Substitutions at the interface of a minibinder designed against a DinB family protein

Target, a DinB family protein from Longimicrobium sp.: MFTTQRELHERLTADMAANHERIATLCRPLDARQLEHRPAEGSWSVGEVLEHLLVANELFLAPVAALVQAAPRDPAAPSRPWRPTRLGAFFIRTVERGKPLAAPKALRPQTPRPDVLESYLAFDARFASVLADAADRDWNKLRFAPPLARWVPLRFNVGDGFRFHAGHVRRHLAQIERAVAHL

Starting binder, a 68-residue minibinder: NKEMRKEFREKFEKKAIKLKKKLKNSSDSDEKEFIQDQLDIAETLIKRLKSDKPVDKDTLEFFLYQLN

In silico complex, binder last:
């Protein structure tokens, strides 16, 4: 046990804010043509990356938000260790360590929505708000089934959801930086 | 169907054997933990495939690709 829930909450709060600001800084100056531009054949545009993040990470935000909303306050939870679930540790490690995570067909990028940047920034702000609300809930106890594979008899906890979101955004931030460089 | 379930079960059993070998040969505690998590997932899926409970092909293909 190397990390309390409070220490992780503080790290995630800082990391998510930095990712949010960096994406906003990189993407707000872009017009519609730039958002749609693919830097190479077979590569994703900035808009497509943002749409992918919206579609993929909303699958986690929905159950996480519902669990946090419904959960009792637990003033002692921030002082306790947090541990990833087995499934959570696998997903988090996969996005952090760089083996390509194969996207299920439902999560492959679709045509970006017309306001994809503002939709992404609003979505990311909602995730941050849920993280703030979760500070005094016990993340270890708040568990949910895999969103696209509910039959799998393994669970995530809400801390897995927060860590996956931050790590997944960081991974795609590097991709956005490359795409912007090719404009 | 039972043929698909048998095929996936055998593939996950082969993955589990490889993961057990990696676990035995690993000396890094963080790597061992990651290998153990993958092994636990594979064994959970094998147990599911031996039952009559529902599965779906896309999820099985995802895990088969991702488990290392």
């Amino acid at each position: 046990m190397f990390t309390t829930q409070r220490e992780l909450h503080e790290r995630l709060t800082a990391d998510m804010a930095a990712n949010h600001e960096r994406i906003a800084t990189l993407c707000r100056p872009l017009d519609a043509r730039q958002l749609e531009h693919r830097p190479a054949e077979g590569s994703w545009s900035v808009g497509e990356v943002l749409e992918h993040l919206l579609v993929a990470n909303e699958l986690f935000l929905a159950p996480v938000a519902a669990l946090v909303q419904a959960a009792p306050r637990d003033p002692a939870a921030p002082s306790r260790p947090w541990r990833p679930t087995r499934l959570g540790a696998f997903f988090i490690r996969t996005v952090e360590r760089g083996k390509p995570l194969a996207a299920p067909k439902a999560l492959r990028p679709q045509t970006p929505r017309p306001d994809v940047l503002e939709s992404y920034l609003a979505f990311d702000a909602r995730f941050a708000s849920v993280l703030a609300d979760a500070a005094d809930r016990d993340w270890n106890k708040l568990r949910f089934a895999p969103p696209l594979a509910r039959w799998v008899p393994l669970r995530f906890n809400v801390g897995d959801g927060f860590r996956f979101h931050a790590g997944h955004v960081r991974r795609h931030l590097a991709q956005i930086e490359r795409a912007v460089a090719h404009l | 169907n039972k043929e698909m379930r048998k095929e996936f079960r055998e593939k996950f059993e082969k993955k589990a054997i490889k993961l057990k070998k990696k676990l035995k040969n690993s000396s890094d505690s963080d790597e061992k933990e990651f290998i153990q998590d993958q092994l636990d997932i594979a064994e959970t899926l094998i147990k599911r495939l031996k039952s009559d409970k529902p599965v779906d092909k896309d999820t099985l293909e995802f895990f088969l690709y991702q488990l290392n």

The target site combined a helical stretch (Arg86, Leu87, Phe90, Phe91, Arg93) with loop segments spanning Arg97 to Lys105 and Leu148 to Leu154. The binder faced it with its second and third helices and the loop between them. All structures were predicted by computation, and all outcomes were calculated from their interfaces rather than measured. Each mutant was made from the template, the best design up to that point.

With leucine in place of Phe62 and tyrosine in place of Asn68, computed binding went down. Phe62, in the third helix, had rested against target Phe91 and Leu101, whereas leucine kept no stable contact. Tyrosine lost the terminal asparagine's faint contact with target Lys99. The missing aromatic packing seemed the likelier cause.

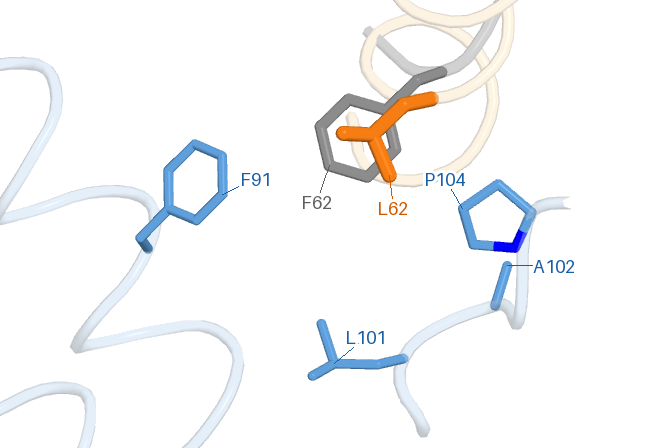
Leucine in place of binder Phe62, with the old side chain gray, the new one orange and target Phe91, Leu101, Ala102 and Pro104 blue. The close-ups each come from a single predicted structure, whose polar contacts are dashed; the description keeps to bonds found in a majority of the models.

A mutant with methionine in place of Glu31, proline in place of Gln38, threonine in place of Pro54 and serine in place of Leu60 gave a predicted loss. Serine only grazed target Trp151, which leucine had packed against, and binder Phe34 left target Phe90. Proline still met Phe90 but, lacking a backbone amide hydrogen, may have strained the second helix.

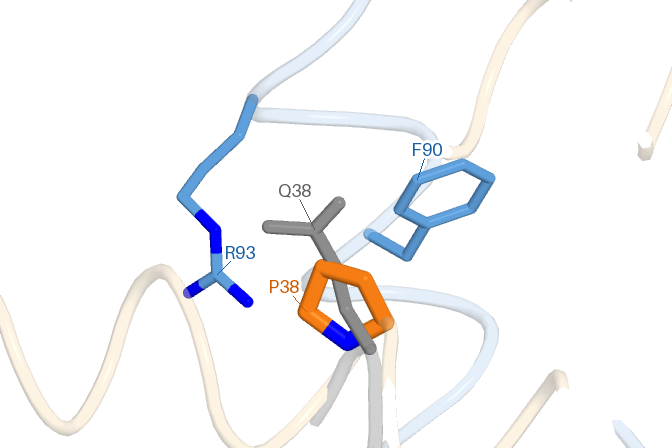
Proline in place of binder Gln38, with target Phe90 and Arg93.

Asparagine in place of Asp37 and phenylalanine in place of Asp40 raised computed binding, and both were kept. In the second helix, Asp37 had scarcely reached target Arg86, whereas asparagine packed against it and formed a hydrogen bond. Phenylalanine gave up a salt bridge to Arg86 but lay against both that arginine and target Leu154. Together, the new contacts apparently outweighed the charge pair.

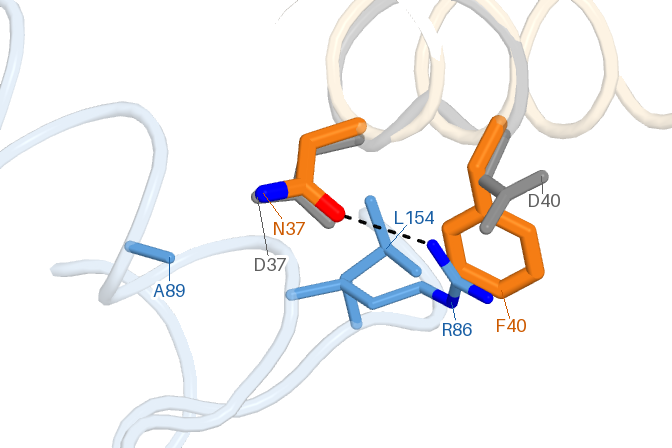
Asparagine and phenylalanine in place of binder Asp37 and Asp40, with target Arg86, Ala89 and Leu154.

Glutamine in place of Phe63 and phenylalanine in place of Gln66 caused a large predicted loss. Phe63 had packed against target Leu87 and Phe91, while the polar glutamine only brushed Phe91. The ring at position 66 met target Phe90, Phe91 and Thr94 but abandoned Leu101, and binder Tyr65 lost target Lys99. Moving the aromatic group a turn along the helix evidently did not preserve its role.

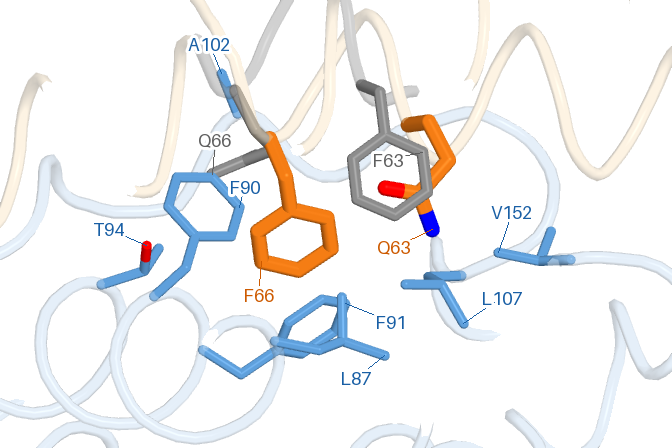
Glutamine and phenylalanine in place of binder Phe63 and Gln66, with target Leu87, Phe90, Phe91 and Thr94.

Computed binding fell with phenylalanine in place of both Val55 and Leu60. Both original side chains had packed against target Trp151. Only the ring at position 60 still did, and binder Asp56 lost its hydrogen bond to the tryptophan, suggesting that the paired rings fitted poorly around it.

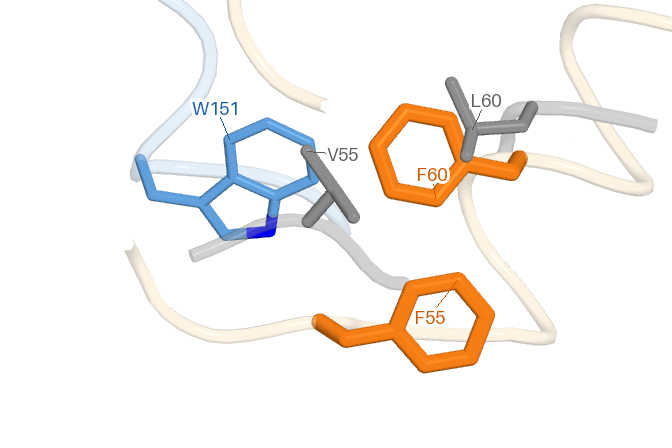
Phenylalanine in place of binder Val55 and Leu60, with target Trp151.

Arginine in place of Gln36 and isoleucine in place of Tyr65 left computed binding about level, and the template stood. Position 36 remained at the fringe of target Arg86. Isoleucine kept contact with target Ala102 but lost Lys99, perhaps offset by a new hydrogen bond from binder Gln66 to the Ala102 backbone.

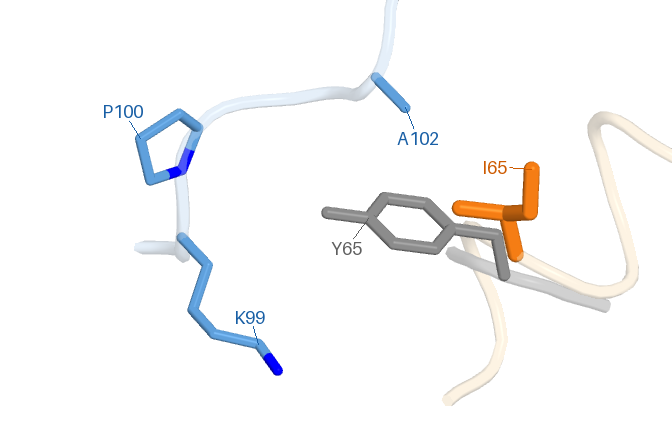
Isoleucine in place of binder Tyr65, with target Lys99, Pro100 and Ala102.

With phenylalanine in place of Thr44 and tryptophan in place of Pro54, computed binding dropped sharply. Threonine had sat against target Pro153 and Leu154, and proline had hardly met Trp151. Both new rings reached Trp151, but position 44 lost Leu154, binder Ile41 lost target Leu87 and Leu154, and binder Leu60 lost Trp151. The added bulk probably displaced existing packing.

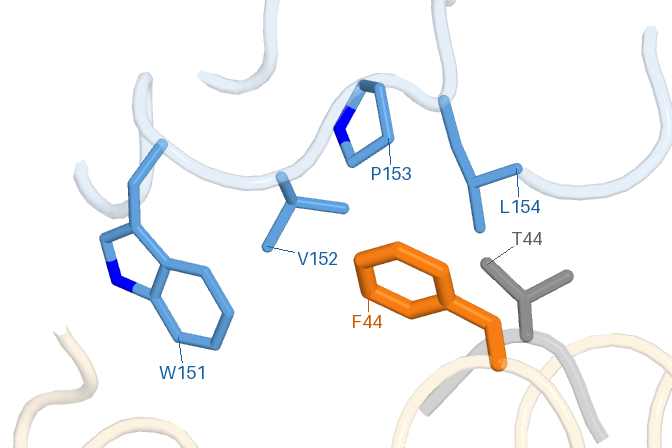
Phenylalanine in place of binder Thr44, with target Trp151 through Leu154.

Methionine in place of Phe8 and isoleucine in place of Thr59 made little predicted difference and were not retained. Position 8, in the first helix, had no stable target contact either way. Isoleucine met target Ala149 and Trp151 as threonine had, while binder Asp56 exchanged its hydrogen bond to Trp151 for packing.

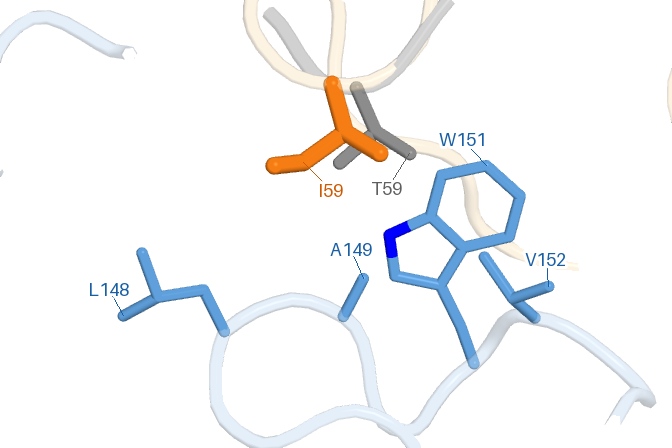
Isoleucine in place of binder Thr59, with target Leu148, Ala149, Trp151 and Val152.

Serine in place of Gln36 and lysine in place of Gln38 produced a predicted gain and entered the template. Where glutamine had only skimmed target Arg86, the shorter serine hydrogen-bonded to it through both side chain and backbone. Lysine preserved the packing against target Phe90, and binder Asp30 gained salt bridges to target Arg93 and Arg97. These polar contacts plausibly explained the gain, though neither substitution was tested alone.

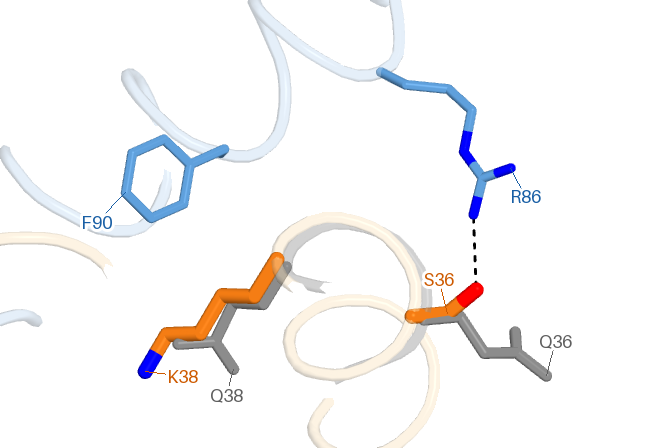
Serine and lysine in place of binder Gln36 and Gln38, with target Arg86 and Phe90.

A mutant carrying leucine in place of Lys15, arginine in place of Lys32, glutamate in place of Asp58 and isoleucine in place of Thr59 increased computed binding and became the template. Positions 15 and 32 formed no lasting target contact. The longer glutamate hydrogen-bonded to the backbone of target Lys105, which aspartate had not, and binder Phe62 gained packing against target Leu101. Isoleucine again met target Ala149 and Trp151. Its earlier appearance in a neutral mutant made Glu58 the likelier, though unproven, contributor.

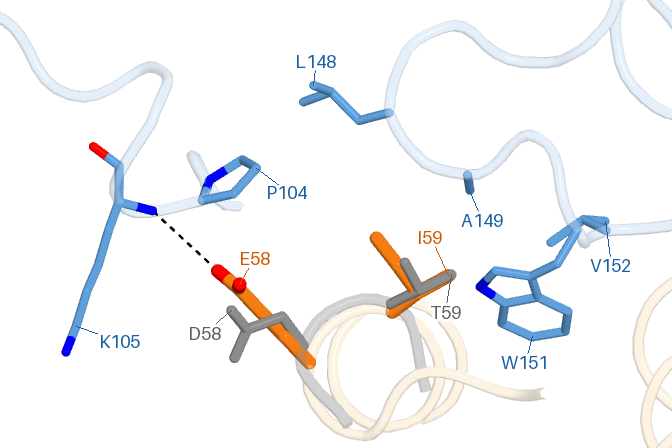
Glutamate and isoleucine in place of binder Asp58 and Thr59, with target Pro104, Lys105, Ala149 and Trp151.

Valine in place of Ser36 and arginine in place of Gln66 lowered computed binding. Valine, which has no hydroxyl, made none of serine's hydrogen bonds to target Arg86. Arginine still lay against target Phe90 and Leu101 but lost glutamine's hydrogen bond to the Pro100 backbone. Binder Glu58 also released target Lys105, so lost hydrogen bonding was a reasonable explanation.

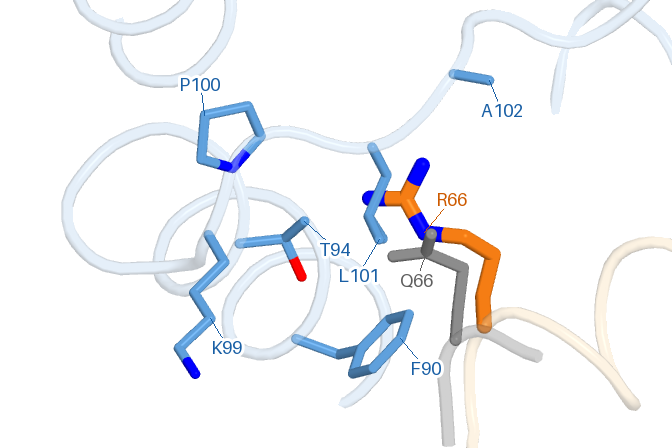
Arginine in place of binder Gln66, with target Phe90, Pro100 and Leu101.

With tyrosine in place of Phe34 and phenylalanine in place of Val55, computed binding was essentially unchanged, and neither was kept. Tyrosine retained target Phe90 and Arg93 and added a hydrogen bond to Thr94, while binder Phe63 lost target Leu87. Phe55 packed against target Trp151 this time, suggesting that its fit depended on its neighbors.

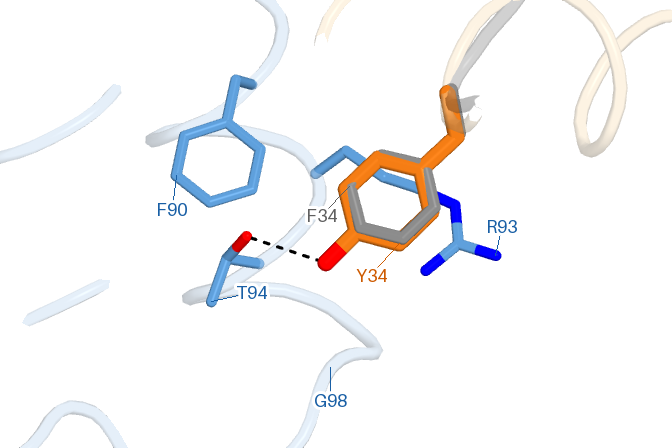
Tyrosine in place of binder Phe34, with target Phe90, Arg93 and Thr94.

Leucine in place of Asp30, tryptophan in place of Phe34, serine in place of Pro54 and leucine in place of Val55 led to a predicted loss. Tryptophan kept target Phe90 and Arg93, and the loop positions met target Trp151 much as before. The clearest change, and the probable cause, was that uncharged Leu30 could not form the salt bridges to target Arg93 and Arg97.

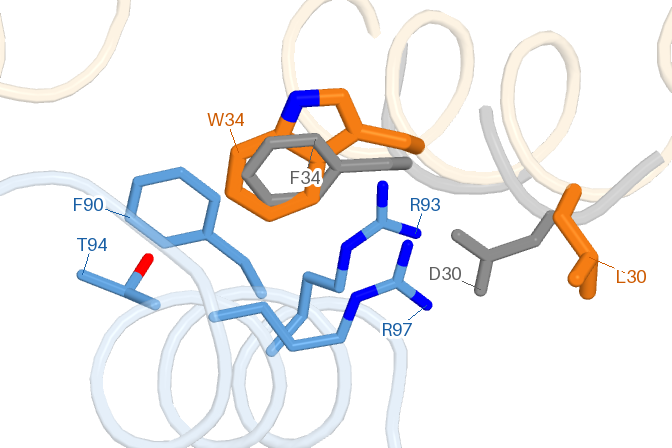
Leucine and tryptophan in place of binder Asp30 and Phe34, with target Phe90, Arg93 and Arg97.

Histidine in place of Glu31, leucine in place of Phe34, lysine in place of Ser36 and glutamine in place of Leu45 sent computed binding far down. Position 31 lost a salt bridge to target Arg93, and position 34 no longer reached target Phe90. Lysine forfeited the hydrogen bonds to target Arg86 and brought a like charge near it, while glutamine loosened the packing against target Trp151. The loss could not be assigned to any one substitution.

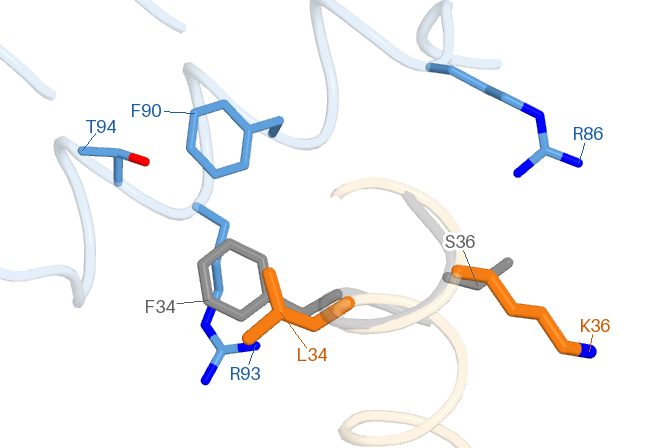
Leucine and lysine in place of binder Phe34 and Ser36, with target Arg86, Phe90 and Arg93.

Lysine in place of Ile41 and phenylalanine in place of Leu60 resulted in a large predicted loss. The mutant could not be placed reliably on the target, so its contacts were unknown. Ile41 had nestled among target Leu87, Phe90 and Leu154. Because Phe60 had still packed against target Trp151 in an earlier mutant, a charge in this hydrophobic patch was the more probable cause.

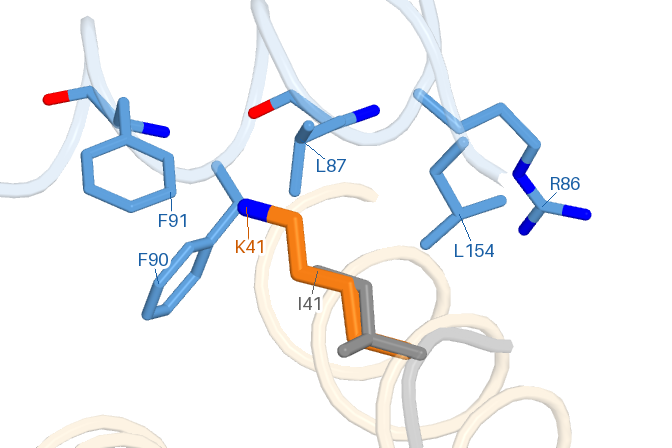
Lysine in place of binder Ile41, overlaid on the template's pose, with target Leu87, Phe90, Phe91 and Leu154.

The best design carried Leu15, Arg32, Ser36, Asn37, Lys38, Phe40, Glu58 and Ile59. Its interface was confidently predicted, and its computed binding was far above that of the starting binder.

Final binder: NKEMRKEFREKFEKLAIKLKKKLKNSSDSDEREFISNKLFIAETLIKRLKSDKPVDKEILEFFLYQLN

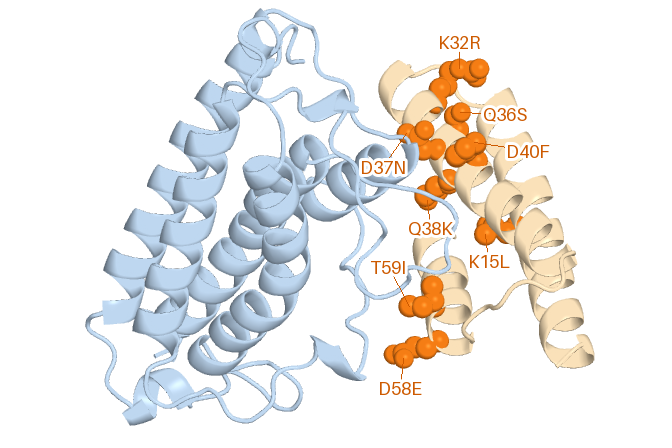
The final complex, with the target pale blue, the binder pale orange and side chains that differ from the start as orange spheres.

Overall, the predictions favored a hydrophobic center, with binder Ile41 and aromatic rings at positions 34, 40, 62 and 63 covering target Leu87, Phe90, Phe91, Leu101 and Leu154, and the binder's aliphatic Leu45, Val55 and Leu60 surrounding target Trp151. Around it, they favored acidic binder residues at 30 and 31 facing the target's Arg93 and Arg97 patch, small neutral hydrogen-bonding residues at 36 and 37 facing target Arg86, and binder Glu58 and Gln66 bonding to the target's loop backbone. Although substitutions were always tested in groups, the predictions argued against a charge at binder position 41, bulky rings at 44 and 54 together, polar residues at 45, 60 or 63, proline within the second helix, and removal of the hydrogen bonds and salt bridges at the rim.